Client: The target is a bacterial thioesterase: MTLTFIEPVHTFQVDFAGVVSNIVYVQWMEIGRTKLLEAVGLPVATMLEQGLVPVLVHTEIDYRRPYRLGEAAHIELWISELRNTSAQIDFRFSGPDGTLRATGRQVGLFVSYPDLHPHRLTAEQRARFEAYVHQP

The starting minibinder is: MDEFERAYEEAARAIREAFPDVQLVAEEHAADEDEAYYFAKFEKGDLIILLYVEEDLRTGRIKPFFRIFQ

Folding the sequences together gives this model.
């Protein structure tokens, strides 16, 4: 499955050139990961109760075509690789017509809380993510 | 020393060179059939550095990652 959502462009998100600031894409990706965790039944509060937190360790973004004030970002994300202690999440940013605007990739490490040591996903935890894993 | 261990040792050395007073407080090497990682946690006061180097044993791909907290 692919998770999809829409984020409107707000006035505080545009640069002096009238286009969406590069850092806003990072914020949109964080919103997407939060929604993915919710969709798989492991919202951050639930993960904390299980002694587990995701830690972001890598971000890549390719900016191809900007967003402007008055537009909305159409955002798709999926898990491109699920490991025992980490996950890679891919993002596609498009306009309302489906035209590509940007791509993103992030890697999250699963660690125990509060000691921040790598934590192997249980079979139950792993199974919750599998619906969003894309085959290579 | 193999390429995976070398990648970890080089990354750990780079961290110690960039942050000469950090202390190694945890270290682990773990592996199963398909996956392996090296992990290190460095600390200095409120500074925490996590080093995580993973290997995909099926493809041989090695990826180092780190995260800094303050």
């Amino acid at each position: 499955m692919t998770l999809t959502f829409i984020e409107p462009v707000h006035t505080f998100q545009v640069d002096f050139a009238g286009v969406v600031s590069n850092i806003v894409y990072v914020q949109w990706m964080e919103i997407g990961r939060t929604k993915l965790l919710e969709a798989v039944g492991l919202p951050v509060a639930t993960m904390l109760e299980q002694g587990l937190v995701p830690v972001l360790v890598h971000t890549e973004i390719d900016y191809r075509r900007p967003y402007r004030l008055g537009e909305a970002a159409h955002i798709e994300l999926w898990i491109s690789e699920l490991r025992n202690t980490s996950a890679q999440i891919d993002f596609r940013f498009s306009g309302p017509d489906g035209t590509l605007r940007a791509t993103g990739r992030q890697v999250g490490l699963f660690v125990s809380y509060p000691d921040l040591h790598p934590h192997r996903l249980t079979a139950e935890q792993r199974a919750r993510f599998e619906a969003y894993v894309h085959q290579p | 020393m193999d390429e995976f261990e070398r990648a970890y040792e080089e990354a750990a050395r780079a961290i110690r060179e960039a942050f000469p007073d950090v202390q190694l407080v945890a270290e682990e090497h773990a592996a199963d059939e398909d996956e392996a990682y090296y992990f290190a946690k460095f600390e200095k006061g409120d500074l925490i550095i996590l080093l995580y180097v993973e290997e995909d044993l099926r493809t041989g791909r090695i990826k180092p990652f780190f995260r800094i907290f303050q």

Consultant: Every structure and every effect on binding discussed here is a computational prediction, not a measurement.

Client: What happens in the first round, with E35Y and L50M in the binder?

Consultant: Predicted binding is reduced relative to the starting design, which stays the reference. E35, on the binder's second strand, hydrogen-bonds to target N84, while L50, on the third, rests against target L116. The variant cannot be placed reliably, so either the lost carboxylate or the reshaped hydrophobic contact could be responsible.

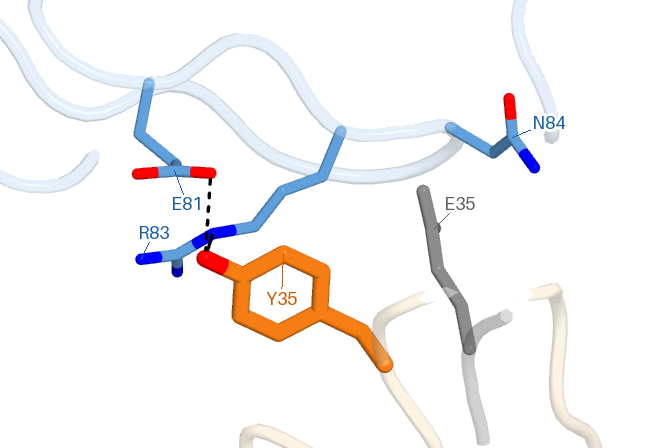
E35Y is shown near target E81, R83 and N84, with the old side chain gray, the new one orange and target residues blue. In every panel, a dashed line is a polar contact in that particular model; a bond that most other predictions lack is treated as absent in the text.

Client: What about F19H with F66V?

Consultant: The pair is predicted to be beneficial and becomes the reference. Binder position 19 lies in a loop without lasting target contact, and position 66, on the fourth strand, only grazes target V57 before and after. Elsewhere, binder Y52 gains contact with target S86, binder R61 eases away from the like-charged target R83, and binder E35 loses a hydrogen bond to target N84. Any benefit is probably indirect.

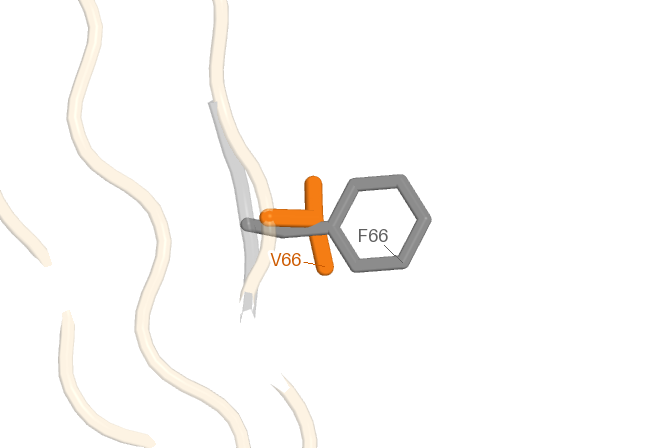
F66V is shown, with no target residue close enough to draw.

Client: And Y52F with F69V?

Consultant: These are computed to be strongly unfavorable, leaving no dependable binding geometry. Y52, on the third strand, hydrogen-bonds to target T85 and touches target S86 and L109; phenylalanine lacks its hydroxyl. F69, on the fourth, covers target V55 and L116, which valine may be too short to do. Either loss could matter.

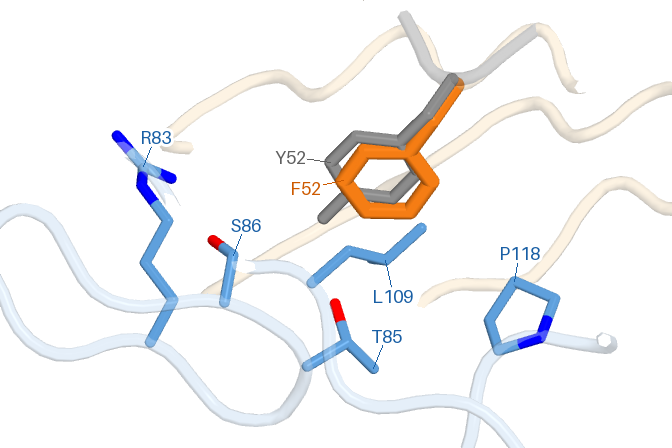
Y52F is shown with target R83, T85, S86, L109 and P118.

Client: How do Y52I and F65I fare?

Consultant: Predicted binding is greatly reduced. I52 touches target L109 and P118 but cannot hydrogen-bond to target T85. F65, on the fourth strand, spans target V57, H58 and V107, whereas I65 reaches only V57. Hydrophobicity alone seems a poor substitute for these broad rings, though their contributions cannot be separated.

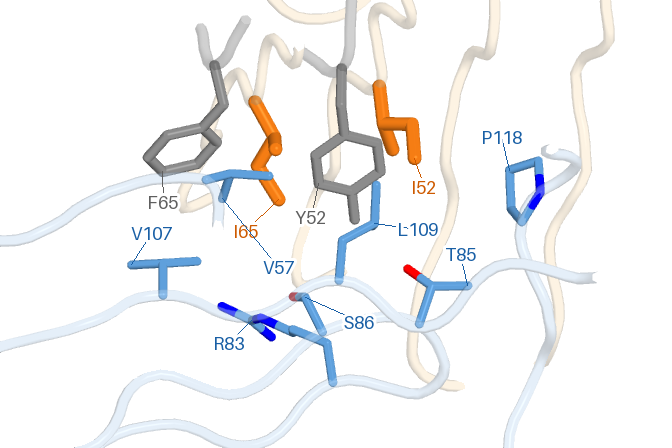
Y52I and F65I are shown with target V57, R83, T85, S86, V107, L109 and P118.

Client: What do E28L and R67W do?

Consultant: They are predicted to impair binding severely. E28, on the first strand, hydrogen-bonds to target H117, which a leucine side chain cannot do. R67, on the fourth, lies along target V55 and bonds to the backbone of target L56, a reach that may not suit rigid tryptophan. The modelled complex is too uncertain to confirm either explanation.

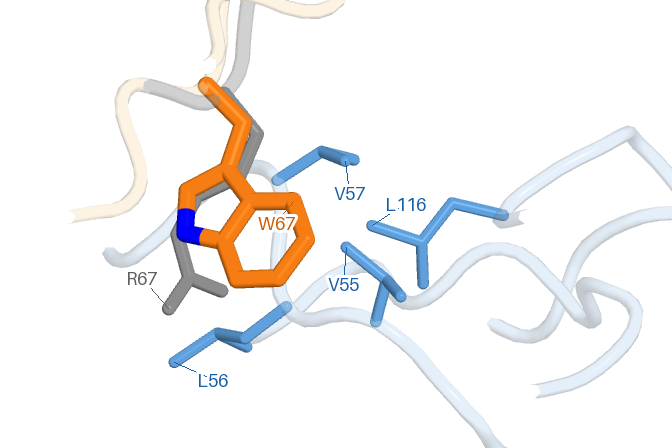
R67W is shown with target V55, L56, V57 and L116.

Client: Suppose the edits are A26L and E54M?

Consultant: That is predicted to be highly deleterious. On the first strand, L26 makes fuller contact with target H117 than alanine does, but binder E28 stops nestling against that histidine. On the third, E54 forms a salt bridge with target R83 and a hydrogen bond with target S86, while M54 holds no lasting contact. Losing that polar anchor is a plausible cause.

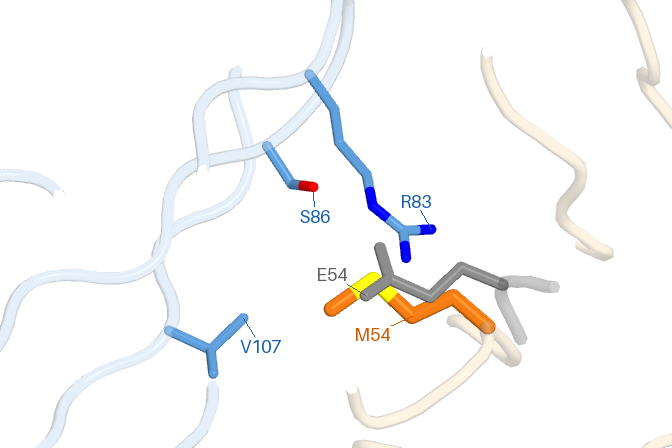
E54M is shown with target R83, S86 and V107.

Client: What comes of L50R and D56K?

Consultant: Predicted binding is sharply reduced, with no trustworthy placement of the binder. D56, on the third strand, sits near the negative target E81, so lysine might seem attractive, but the positive target R83 is also nearby. Meanwhile, L50R puts a charge where leucine meets the hydrophobic target L116. Either could be costly.

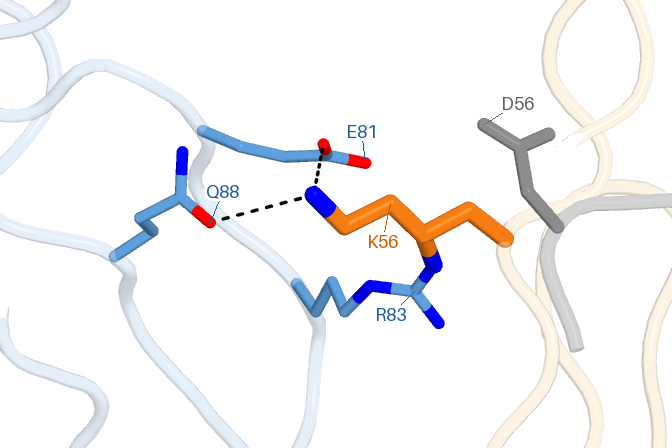
D56K is shown with target E81, R83 and Q88.

Client: And Y52H together with F69Y?

Consultant: The combination is computed to be very unfavorable. H52 keeps the hydrogen bond to target T85 and contact with target L109, but trades target S86 for P118. Y69 retains target L116 and loses V55. Binder E54 also lies less snugly against target R83. Preserving the T85 bond is evidently insufficient in this pairing.

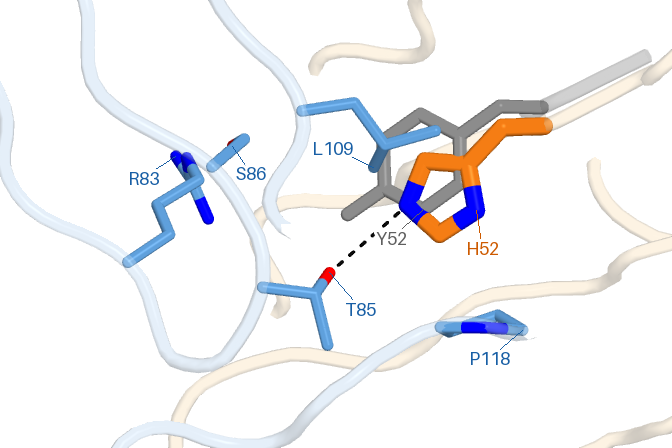
Y52H is shown with target R83, T85, S86, L109 and P118.

Client: What does K41F do alone?

Consultant: It is predicted to impair binding. K41, on the second strand, hydrogen-bonds to the backbone of target D115. Phenylalanine gives that up for contact with target V111 and L116, while binder I48 and L50 lose their hold on L116. The ring appears to displace existing packing as well as removing a polar bond.

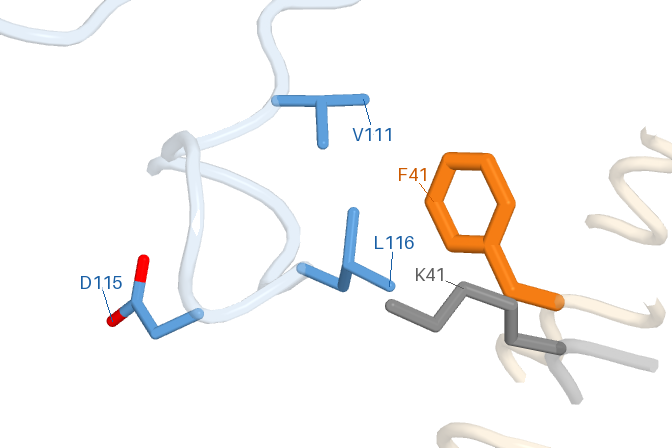
K41F is shown with target V111, D115 and L116.

Client: How about A26S and E54Q?

Consultant: Predicted binding is reduced. S26 skims target H117 much as alanine does, although binder E28 loses its hydrogen bond there. Q54 only brushes target E81, R83 and S86, without the salt bridge or hydrogen bond. As with methionine, this suggests that the charge at 54 matters, but both variants also alter position 26.

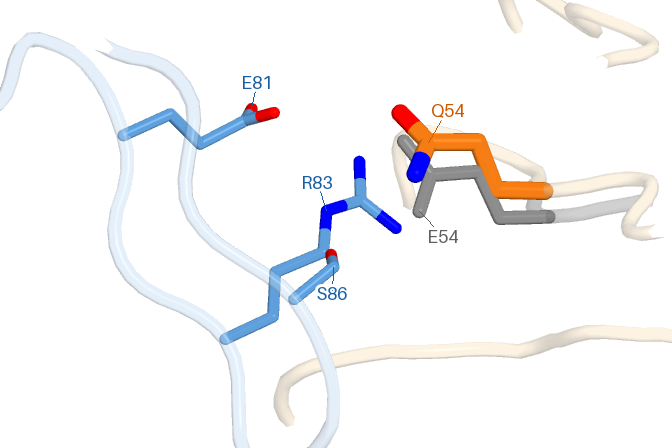
E54Q is shown with target E81, R83 and S86.

Client: What is the call on D56E with F65V?

Consultant: They are predicted to be strongly deleterious, and the binder's position becomes uncertain. E56 would extend a negative charge already near target E81. V65 probably cannot span target V57, H58 and V107, echoing the isoleucine variant, though neither edit is isolated.

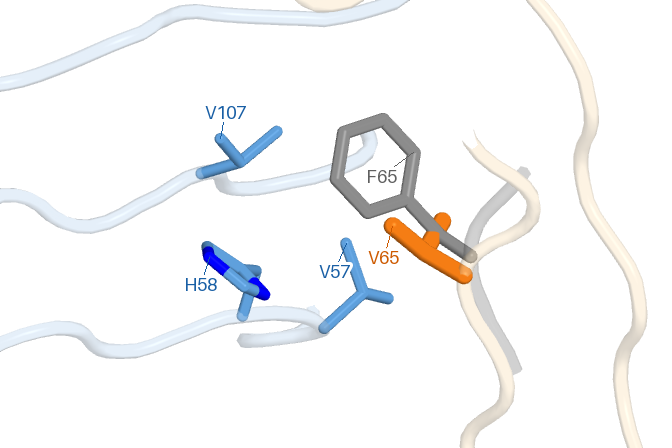
F65V is shown with target V57, H58 and V107.

Client: And Q23E with A31E?

Consultant: These are predicted to be neutral, so the reference stands. Both sit on the first strand and make no persistent target contact in either form. Binder K63 gains a hydrogen bond to target Q88, without an evident overall benefit.

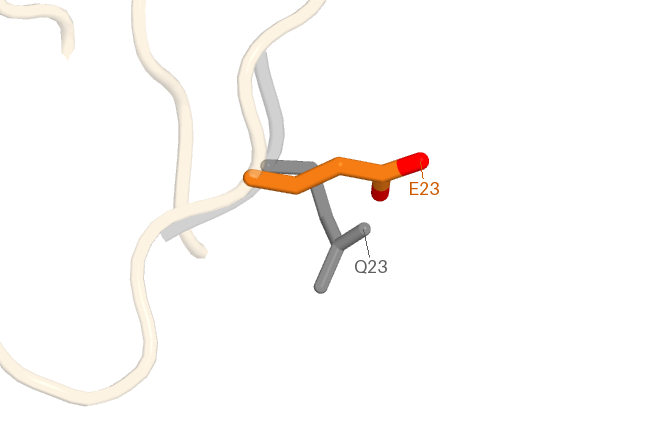
Q23E is shown, with no target residue within drawing range.

Client: What follows from E55Q and K63Y?

Consultant: Predicted binding is much reduced. E55, on the third strand, bonds through its backbone to target R83, and Q55 loses that link. K63, on the fourth, lightly touches target E81 and Q88, whereas Y63 leans against and hydrogen-bonds to R83. The tyrosine may disturb the arrangement around that arginine, but E55Q could also contribute.

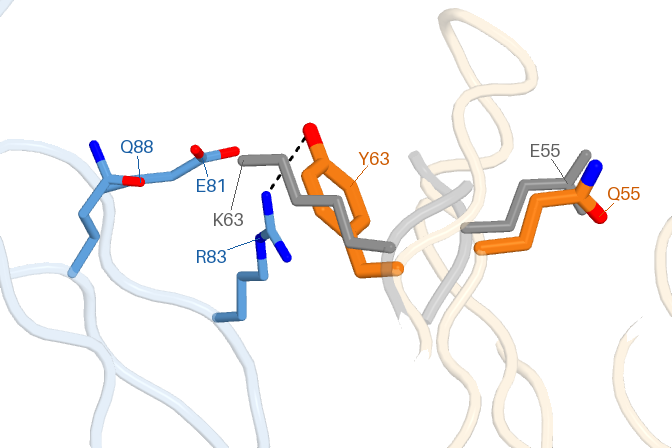
K63Y and E55Q are shown with target E81, R83 and Q88.

Client: What about K63R by itself?

Consultant: This edit is predicted to improve binding and joins the reference. Lysine's glancing contacts become a salt bridge with target E81 and a hydrogen bond with target Q88. Arginine's longer reach and broad guanidinium group probably let it engage both, even though binder R61 again sits near the like-charged target R83.

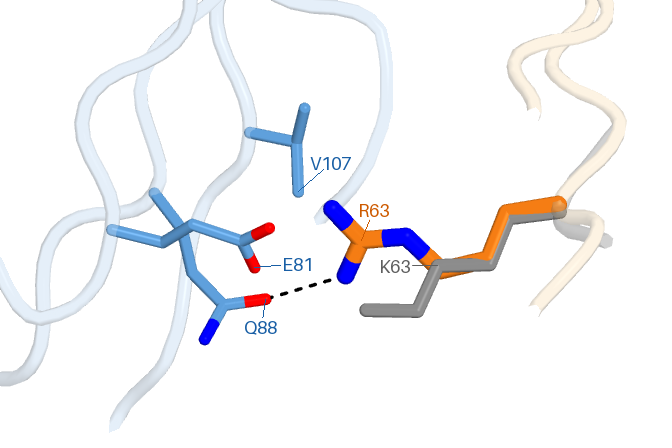
K63R is shown with target E81, Q88 and V107.

Client: And R67K?

Consultant: Predicted binding is essentially unchanged, and the reference keeps arginine. Lysine also lies along target V55 and bonds to the backbone of target L56. A long, flexible chain ending in a hydrogen-bond donor seems sufficient.

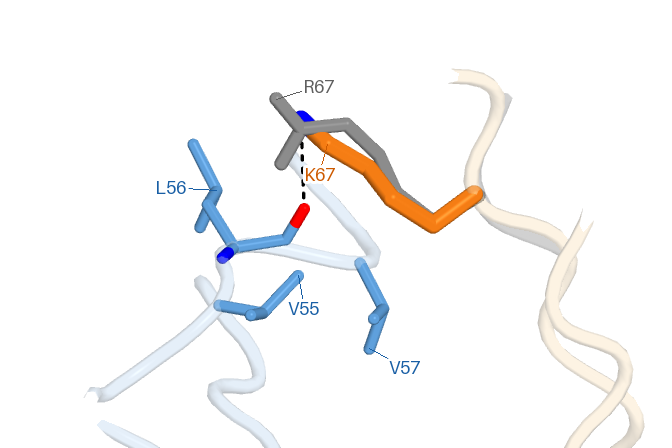
R67K is shown with target V55, L56 and V57.

Client: What if L57K accompanies R67K?

Consultant: Together they are computed to be favorable, and both enter the reference. K67 preserves the same contacts, and binder position 57, in a loop, has no stable target contact as either residue. However, neighboring binder D56 trades its proximity to target E81 for a salt bridge with target R83. Since R67K alone is predicted to be neutral, L57K probably helps indirectly, perhaps by repositioning D56.

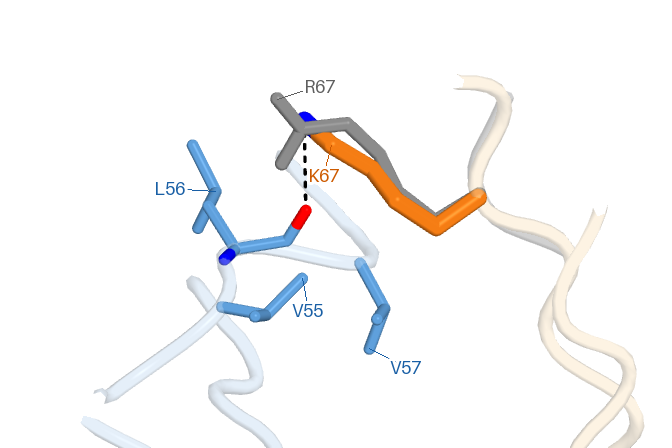
R67K is shown beside target V55, L56 and V57.

Client: How do L50V and R61E turn out?

Consultant: They are predicted to impair binding substantially. The shorter V50 hardly reaches target L116. On the fourth strand, R61 pairs with target E81 while sitting near target R83; E61 reverses this, pairing with R83 and facing repulsion from E81. Binder D56 is also back near E81. Crowded negative charge and weaker packing are both plausible costs.

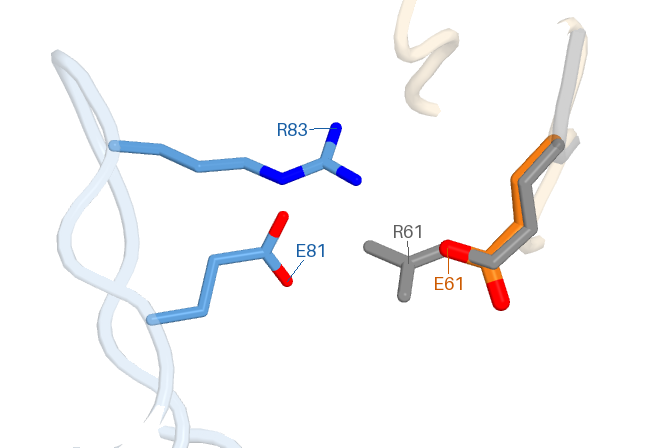
R61E is shown with target E81 and R83.

Client: And E35D with F65Y?

Consultant: Predicted binding is greatly reduced. D35 retains the salt bridge that E35 makes with target R83 in the reference, and a hydrogen bond to target N84, but loses the packing against N84 and the bond to its backbone. Y65 keeps contact with target V57, H58 and V107, and binder D56 again approaches target E81. Aspartate may be too short, or the added hydroxyl poorly accommodated.

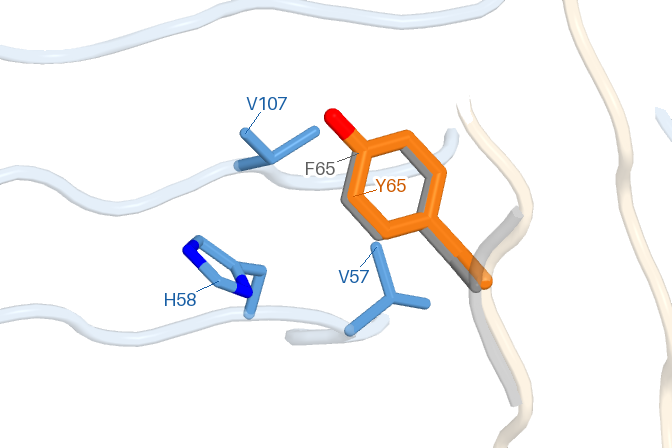
F65Y is shown with target V57, H58 and V107.

Client: Which design comes out best overall?

Consultant: The one carrying F19H, L57K, K63R, F66V and R67K. Its predicted binding is far better than the starting design's, and its interface is modelled with confidence.

Its sequence is: MDEFERAYEEAARAIREAHPDVQLVAEEHAADEDEAYYFAKFEKGDLIILLYVEEDKRTGRIRPFVKIFQ

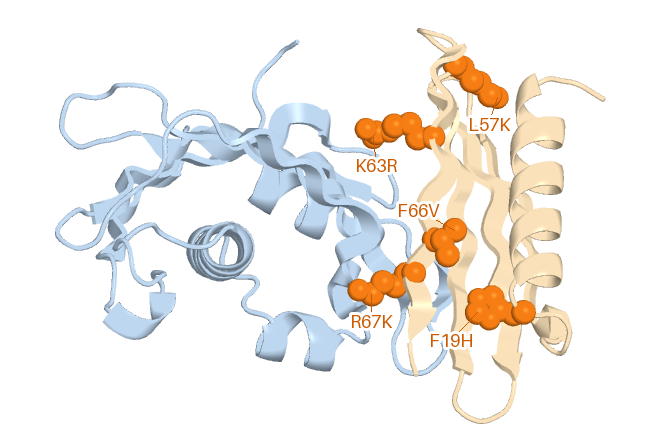
The final complex shows the target in pale blue and the binder in pale orange, with side chains that differ from the start as orange spheres.

Client: So what does this target want from a binder?

Consultant: The predictions favor a sheet with a hydrophobic patch flanked by well-placed polar groups. Binder F65 covers target V57, H58 and V107, while binder I48, L50 and F69 gather around target L116. Binder Y37 and F39 meet target P118, and binder Y52 combines packing against target L109 with a hydrogen bond to target T85.

Around the patch, they favor binder acids E35, E54 and D56 facing target R83, and binder arginines at 61 and 63 facing target E81, with R63 also reaching target Q88. Binder E28 bonds to target H117, and binder D32 to target N84 and R120. Binder K41 and either lysine or arginine at 67 donate hydrogen bonds to the target's backbone.

The predictions argue against shrinking the hydrophobic residues or adding polarity to them, removing the charge at binder 54, reversing it at 61, or putting rings at 41 and 63. Most of those warnings come from paired edits, so they are less certain for any single position.